Target, density-regulated protein: FFSFIGGRGQIKQKKKTVPQKVTIAKIPRAKKKYVTRVCGLATFDIELKEAQRFFAQKFSCGASVTAEDEIIIQGDFTDDIIDVIQEKWPEVDDDSIDDLGEVKK

Starting nanobody: QVQLVESGGGLVQPGGSLRLSCVDSRSLIDINITNWYRQAPGKERELVAALDSYGNTGYADSVKGRFTISRDNAKNTVYLQMRDLKPEDTAVYYCNLERLSKKRPNPWGQGTQVTVSS

Predicted complex (target, then binder):
Amino acid sequence: FFSFIGGRGQIKQKKKTVPQKVTIAKIPRAKKKYVTRVCGLATFDIELKEAQRFFAQKFSCGASVTAEDEIIIQGDFTDDIIDVIQEKWPEVDDDSIDDLGEVKK
Amino acid sequence: QVQLVESGGGLVQPGGSLRLSCVDSRSLIDINITNWYRQAPGKERELVAALDSYGNTGYADSVKGRFTISRDNAKNTVYLQMRDLKPEDTAVYYCNLERLSKKRPNPWGQGTQVTVSS
């Protein structure tokens, strides 16, 4: 039983000043060779080194922190990774994840 | 992309046993719900068994005590062990992965035929 218009009595969540958003993309390297780029985990205060190790273990592949808020995972995991992120970090909900699809270099 | 492949079906006599396998091409069975469905000719597809990521199971009343769902994460495989098979268990059996994300379709296998006849 929930109000769909956000009426009186609804508890407001504290709003962050930085948008909380994760993007995923696959980037081609060669024929049938891709990497998966994950950006934005830091907007959820997730430690990137911890996330890097988790992805490497989960997908049994190389992963690296490549920029301030960017992880590159060797392989095409864009189909899998949305479920994996949400299971590990439930605070990263479906609406906070954008799949950008295949992006050029 | 996630793909599921069923195997292990065949022809058995009443009272016999079969073990169906559902192999996940990705590592998603340990974090999502895996369902087994069946569909007999001219009938609606029905849910037979389910296994969640915590190991909880559910079964249709018609198969309780005879069917067991289980998972081997190392092989990315979910099993349906069927015992004391009856002619009414004859159907195509499908596995399905019920995903956490709604941004992707739930994958289905192509099915494996189980026929129980004397």

The site on the target was strongly acidic. Its loops supplied Asp76, Phe77, Thr78, Asp79 and Asp80, its helices Lys58, Ile82, Asp83, Val84, Gln86, Glu87 and Asp94, and its strands Ile97 and Asp99. Changes refer to the nanobody, numbered sequentially rather than by an antibody scheme. All structures and binding outcomes came from a computational model, and none was measured.

## Step 1: L28F, D30F, K102R

In CDR1, Leu28 rested against target Asp80 and Asp30 paired with Lys58. In CDR3, the Lys102 backbone hydrogen-bonded to target Asp94. Predicted affinity was essentially unchanged, and the starting design remained the current lead. In a shifted pose, Phe28 met target Phe59, Phe30 found no stable partner, and Arg102 kept the backbone bond. New salt bridges elsewhere may have offset the lost one.

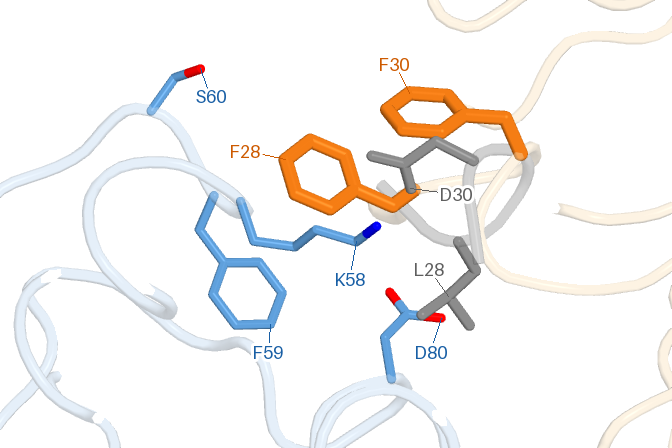
L28F and D30F near target Lys58, Phe59 and Asp80, with the old binder laid onto the new pose (old side chains gray, new orange, target blue). Here and below, any dashes link polar atoms that lie close in one sampled model; a bond that most other predictions lack is treated as absent in the text.

## Step 2: I31A, S101Y

Ile31 of CDR1 lay against target Asp83, Val84 and Glu87. Ser101 of CDR3 touched target Ile82 and hydrogen-bonded to Asp94 and, through its backbone, Asp83. The variant was far inferior by the score and could not be placed reliably. Lost helix packing or added bulk could have been responsible.

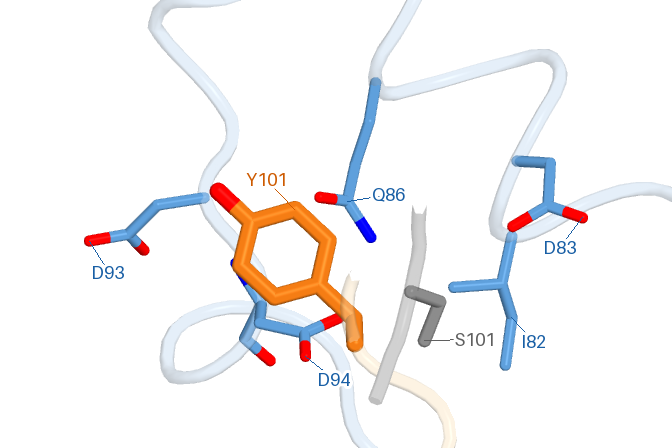
S101Y near target Ile82, Asp83 and Asp94, overlaid on the earlier pose.

## Step 3: L28F, R99S, S101M

Besides Leu28 and Ser101, this step replaced CDR3's Arg99, which formed salt bridges with target Asp79 and Asp83 and bonded to the Asp79 backbone. The calculation strongly disfavored the result, leaving its pose uncertain. Phe28 had been tolerated before, so suspicion fell on the loss of arginine's charge or serine's hydroxyl.

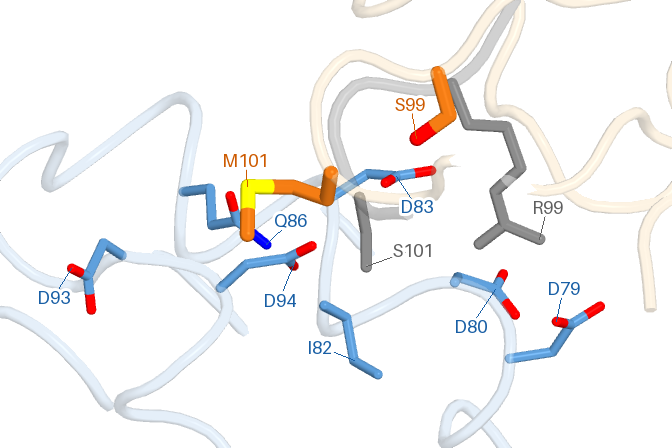
R99S and S101M near target Asp79, Asp83 and Asp94, overlaid on the earlier pose.

## Step 4: R26K, S27R, R104W

In CDR1, Arg26 touched target Phe77, paired with Asp80 and bonded to the Asp76 backbone, while the Ser27 backbone bonded to Lys58. CDR3's Arg104 bridged target Asp79 and Asp99. Predicted affinity decreased sharply, and no dependable pose emerged. Tryptophan could not replace those salt bridges, and Arg27 may have been repelled by Lys58.

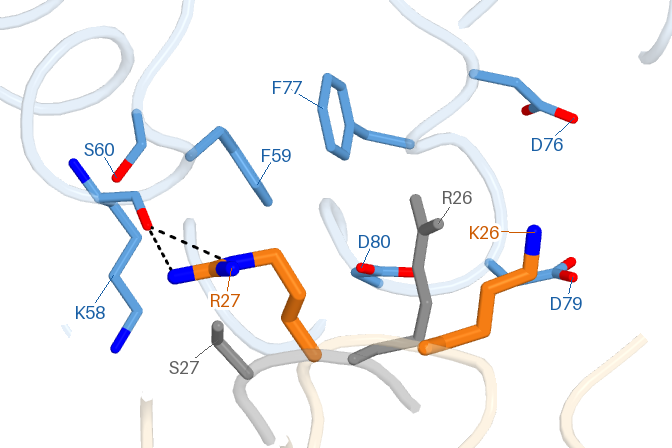
R26K and S27R near target Lys58, Asp76, Phe77 and Asp80.

## Step 5: I31H, R99K, S101L

Ile31, Arg99 and Ser101 all contacted target Asp83 and its neighbors. Replacing them was expected to reduce affinity greatly, and the model settled on no clear arrangement. Lysine preserved the charge but lacked arginine's broad hydrogen-bonding group, though either accompanying change could also have done the damage.

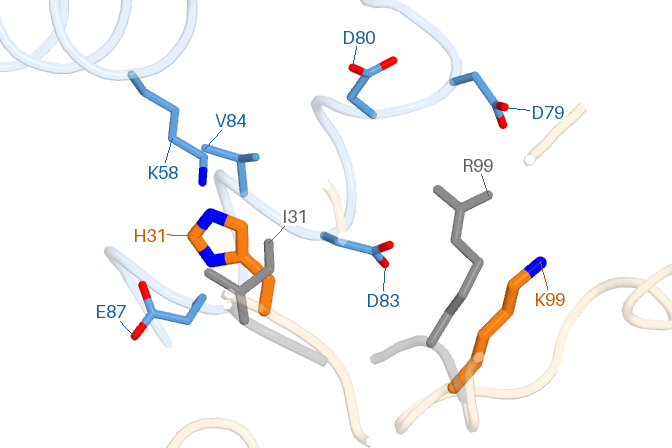
I31H and R99K near target Asp79, Asp83, Val84 and Glu87, overlaid on the earlier pose.

## Step 6: R26A, L28I, R104V

Arg26 and Leu28 flanked target Asp80, and Arg104 paired with Asp79 and Asp99. The variant was inferior by the score, with an unreliable pose. Removing both positive charges probably weakened attraction to the acidic surface.

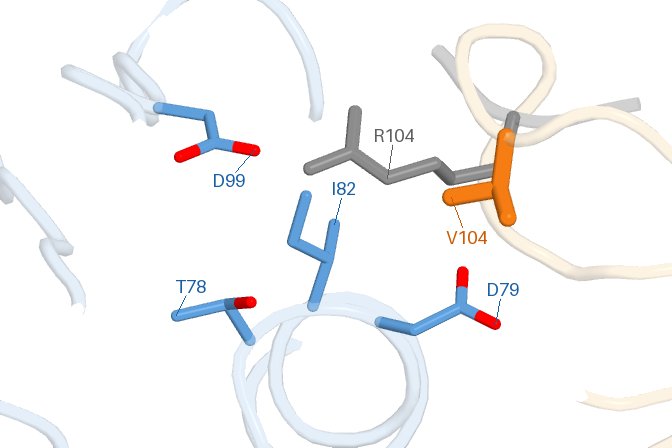
R104V near target Asp79 and Asp99, overlaid on the earlier pose.

## Step 7: N32M, S101Y, K102R

Asn32 of CDR1 hydrogen-bonded to target Asp83, while Ser101 and Lys102 both bonded to Asp94. The calculation favored this combination, which became the current lead. The pose shifted, Met32 packed against Asp83, and Arg102 retained its backbone bond. Tyr101 spread across target Ile82, Gln86 and Asp94, its backbone bonding to Asp83 and Gln86. Broader packing may have helped. Tyrosine evidently could fit here, making I31A the likelier liability in step 2.

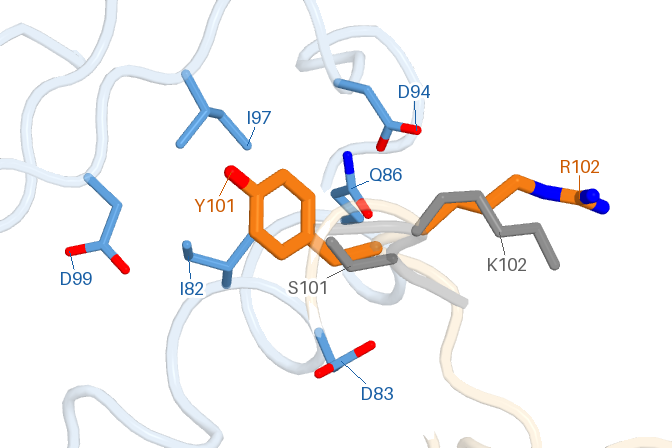
S101Y and K102R near target Ile82, Gln86 and Asp94.

## Step 8: S53K, Y59F, Y101S

The nanobody's Ser53 and Tyr59, in CDR2, had no lasting contacts, whereas Tyr101 covered target Ile82, Gln86 and Asp94. Predicted affinity increased, and all three changes were carried forward. Lys53 formed a salt bridge with target Glu87, while the new Phe59 stayed unengaged. Ser101 recovered its bond to Asp94, and Lys103 bonded to the target backbone at Asp94 and Ile97. The added charge pair and restored polar network were both plausible contributors.

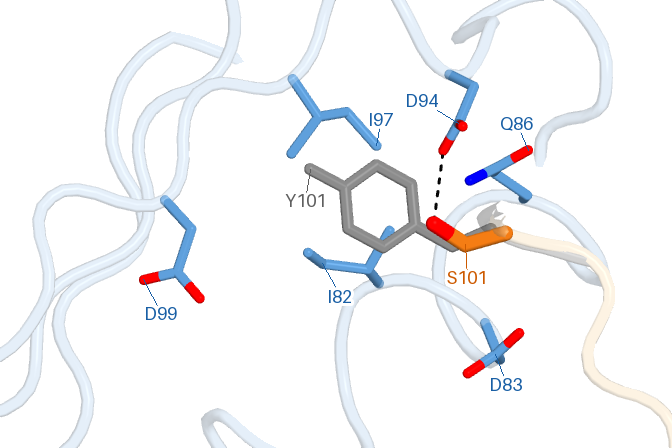
Y101S near target Ile82, Asp83, Gln86 and Asp94.

## Step 9: L28R, R99N, L100I

Leu28 now only grazed target Asp80 and Val84, and Arg99 still bridged Asp79 and Asp83. CDR3's Leu100 touched target Gln86 and Glu87, its backbone bonding to Asp83. This variant was heavily disfavored by the calculation and lacked a trustworthy pose. Short, neutral asparagine probably could not stand in for Arg99.

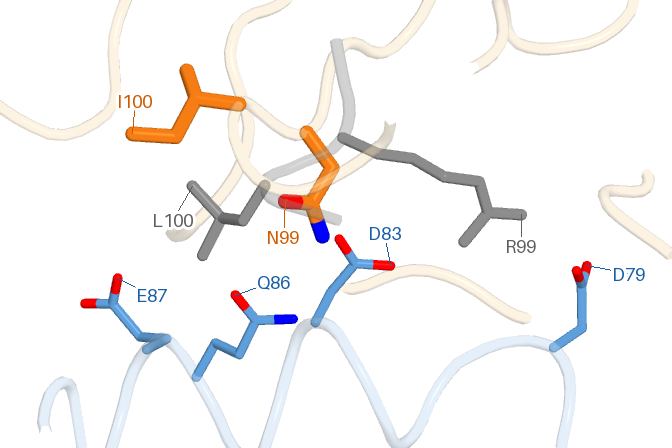
R99N and L100I near target Asp79, Asp83 and Glu87, overlaid on the earlier pose.

## Step 10: R26L, L28P, I31T

Arg26 engaged target Asp76, Phe77 and Asp80, Leu28 brushed Asp80, and Ile31 covered Asp83, Val84 and Glu87. A large decrease in predicted affinity followed. Leu26 made only slight contact, Pro28 met target Lys58 and Phe59, and Thr31 added a hydrogen bond to Glu87. Ser27 lost its backbone bond to Lys58, suggesting that proline had distorted CDR1. Threonine also offered Val84 less nonpolar surface.

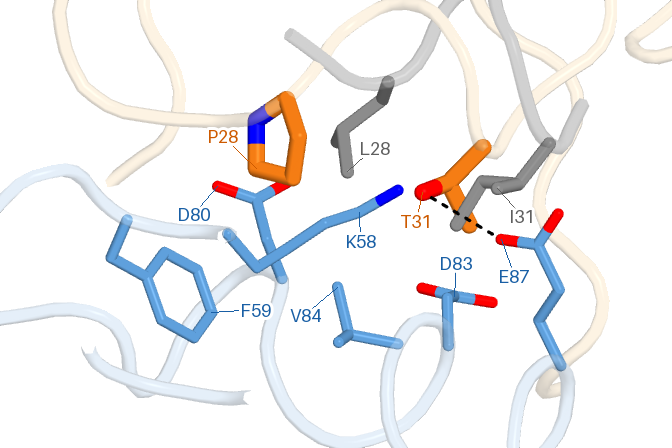
L28P and I31T near target Lys58, Phe59, Val84 and Glu87.

## Step 11: R26L, L100I, R102Y

Arg26 paired with target Asp80, Leu100 lay against Gln86 and Glu87, and the Arg102 backbone bonded to Asp94. The variant was superior by the score and became the current lead. Leu26 packed against target Phe77 and Asp80, Ile100 against Asp83 and Glu87, and Tyr102 preserved the backbone bond. Arg99 and framework Val2 switched their salt bridge and backbone bond, respectively, from Asp79 to Asp80. Leucine may have suited the aromatic ring while freeing Asp80 for these partners.

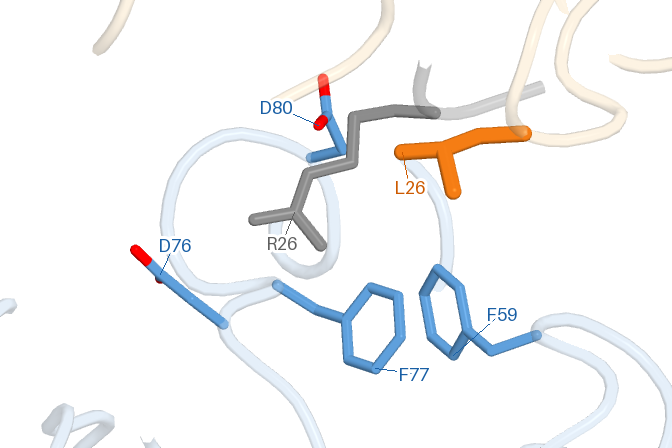
R26L near target Phe77 and Asp80.

## Step 12: L26R, K53R, F59Y

Leu26 rested on target Phe77 and Asp80, Lys53 paired with Glu87, and the nanobody's Phe59 had no steady partner. These changes were expected to reduce affinity. Arg53 kept the salt bridge and Tyr59 remained unengaged. Arg26 reclaimed Asp80 as Val2 and Arg99 returned to Asp79, consistent with competition for Asp80, although the effect was not isolated.

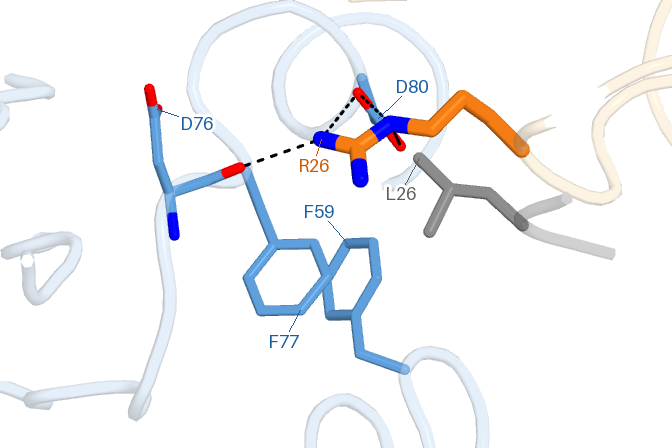
L26R near target Asp76, Phe77 and Asp80.

## Step 13: S27L, I33L, S101D

The Ser27 backbone bonded to target Lys58, Ile33 of CDR1 made no consistent contact, and Ser101 bonded to Asp83 and Asp94. Predicted affinity decreased steeply, and the pose was unresolved. A carboxylate at 101 would probably have been repelled by those aspartates.

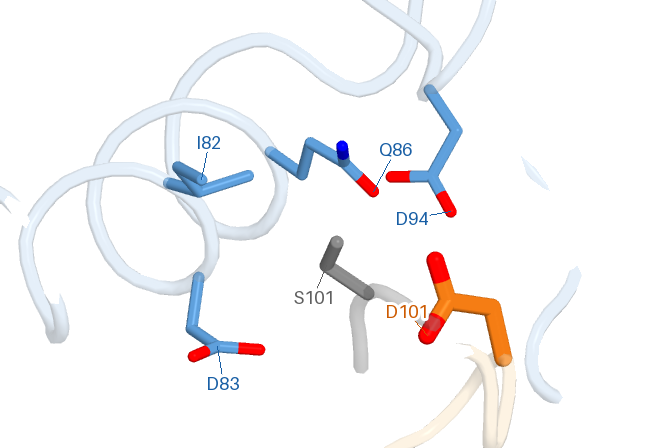
S101D near target Asp83 and Asp94, overlaid on the earlier pose.

## Step 14: L28K, F59L, S101A

Leu28 touched target Asp80, the nanobody's Phe59 was unengaged, and Ser101 contacted Ile82, Asp83 and Asp94. By the score, the result was markedly inferior. Lys28 paired with Asp80, which Val2 and Arg99 relinquished, and Leu59 stayed out of contact. Ala101 kept only the backbone bond to Asp83. Both the missing hydroxyl and renewed competition for Asp80 may have been costly.

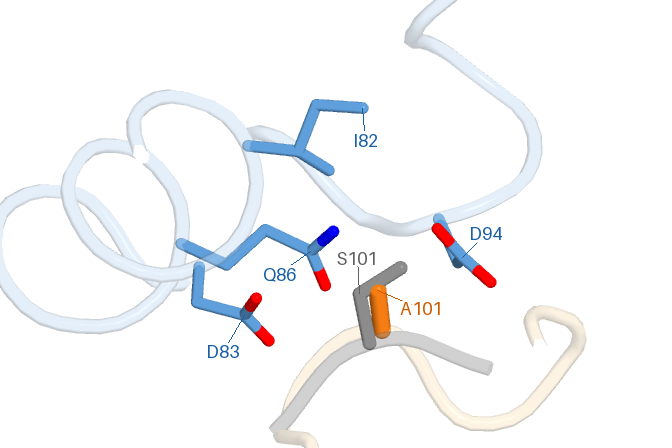
S101A near target Ile82, Asp83 and Asp94.

## Step 15: L26Y, I31L, R104L

Leu26 lay against target Phe77 and Asp80, Ile31 against Val84 and Glu87, and Arg104 bridged Asp79 and Asp99. The calculation strongly disfavored their replacement and offered no credible pose. Losing Arg104's charge was a likely cause, though altered CDR1 shape may have contributed.

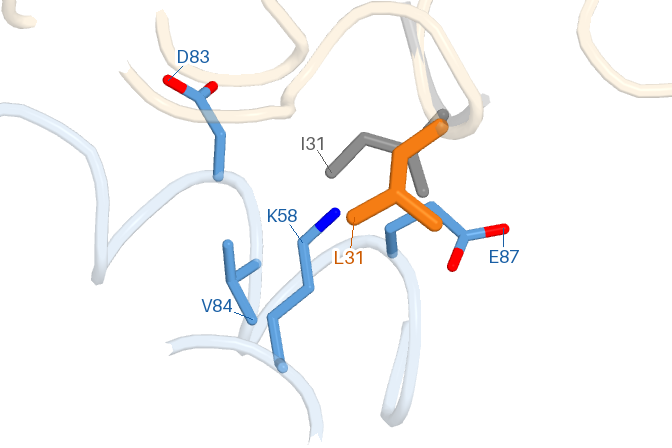
I31L near target Asp83, Val84 and Glu87.

## Step 16: M32L, Y102K

Met32 packed against target Asp83, and the Tyr102 backbone bonded to Asp94. The pair was expected to enhance affinity and was carried forward. Leu32 and Lys102 made the same contacts as their predecessors, leaving the gain unexplained. Leucine's lower flexibility or lysine's charge near an acidic surface might have helped.

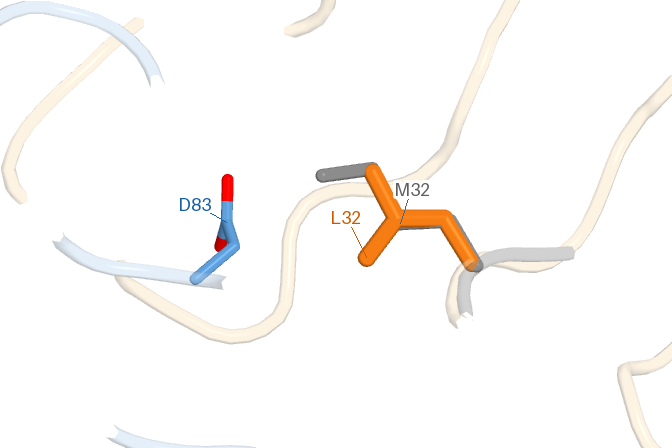
M32L beside target Asp83.

## Step 17: I31M, I100V, K103W

Ile31 touched target Val84 and Glu87, and Ile100 contacted Asp83 and Glu87. CDR3's Lys103 lay along target Ile82, Asp94 and Ile97, bonding to the backbone of the latter two. Predicted affinity decreased. Met31 reached further, to target Phe54, Lys58 and Lys88, and Val100 added Gln86. Trp103 packed against target Ile82, Asp98 and Asp99 without the hydrogen bonds. Wider packing apparently did not make up for lysine's polar anchoring.

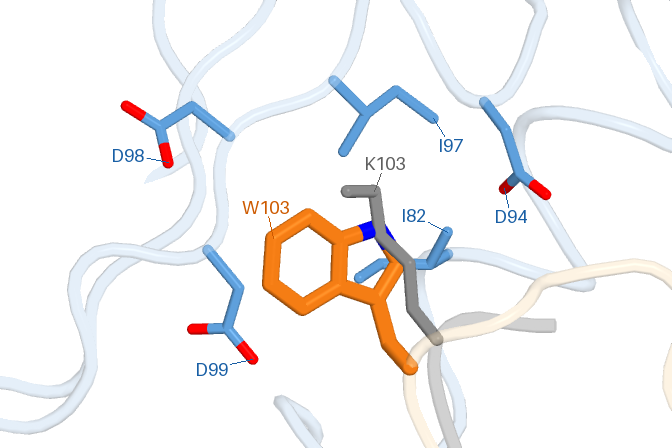
K103W near target Ile82, Asp94, Ile97 and Asp99.

## Step 18: R99Y, I100H, K103N

Arg99 bridged target Asp80 and Asp83, Ile100 touched Glu87, and Lys103 bonded to Asp94 and Ile97. The variant was far inferior by the score, with no convincing placement. Stripping positive charge from CDR3 probably undermined its fit to the acidic site.

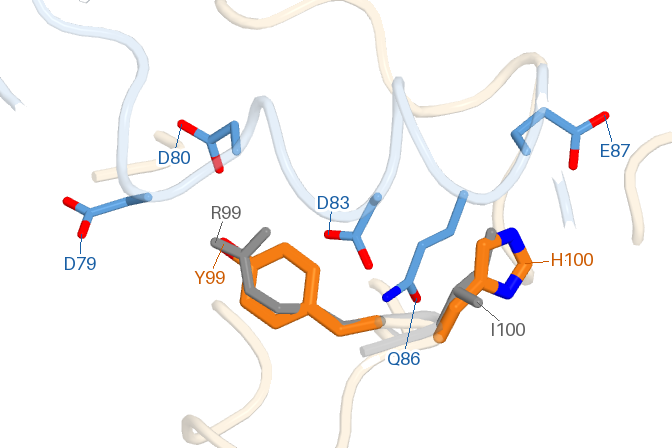
R99Y and I100H near target Asp80, Asp83 and Glu87, overlaid on the earlier pose.

## Step 19: L26R, I31A, K103N

Leu26 contacted target Phe77 and Asp80, Ile31 Val84 and Glu87, and Lys103 Ile82, Asp94 and Ile97. Together the changes were expected to reduce affinity substantially. Arg26 again took Asp80 from Val2 and Arg99, Ala31 lost Val84, and Asn103 merely touched Asp94. The shorter side chains at 31 and 103 seemed unable to reach their former partners.

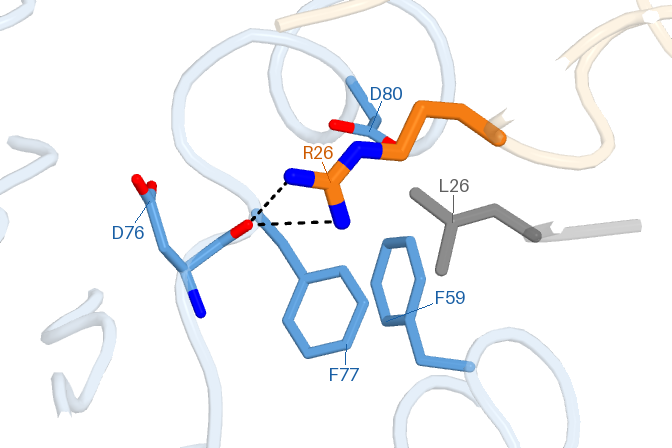
L26R near target Asp76, Phe77 and Asp80.

## The resulting design

The best design was the lead from step 16: QVQLVESGGGLVQPGGSLRLSCVDSLSLIDILITNWYRQAPGKERELVAALDKYGNTGFADSVKGRFTISRDNAKNTVYLQMRDLKPEDTAVYYCNLERISKKRPNPWGQGTQVTVSS

It carried R26L, N32L, S53K, Y59F and L100I, was far superior to the start by the score, and had a confidently predicted interface.

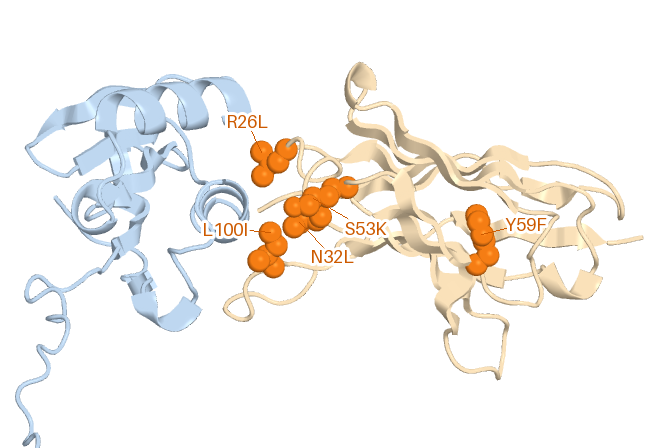
The final complex, with the target pale blue, the nanobody pale orange and side chains differing from the start as orange spheres.

The predictions favored positive charge at particular nanobody positions: Arg99 against target Asp80 and Asp83, Arg104 against Asp79 and Asp99, Lys103 at the backbone of Asp94 and Ile97, and Lys53 against Glu87. Aliphatic side chains suited the contacts between them, with Leu26 on target Phe77, Ile31 on Val84, Leu32 on Asp83 and Ile100 on Glu87. Position 101 accommodated serine or, in one setting, tyrosine, both able to hydrogen-bond. Position 102 bonded through its backbone and accepted varied side chains.

Because changes always came in groups, individual preferences remained inferences. The calculations argued against replacing Ile31, Arg99, Lys103 or Arg104, and against proline at 28 or an acid at 101. They also disfavored basic residues at 26 or 28 that competed with Arg99 for target Asp80.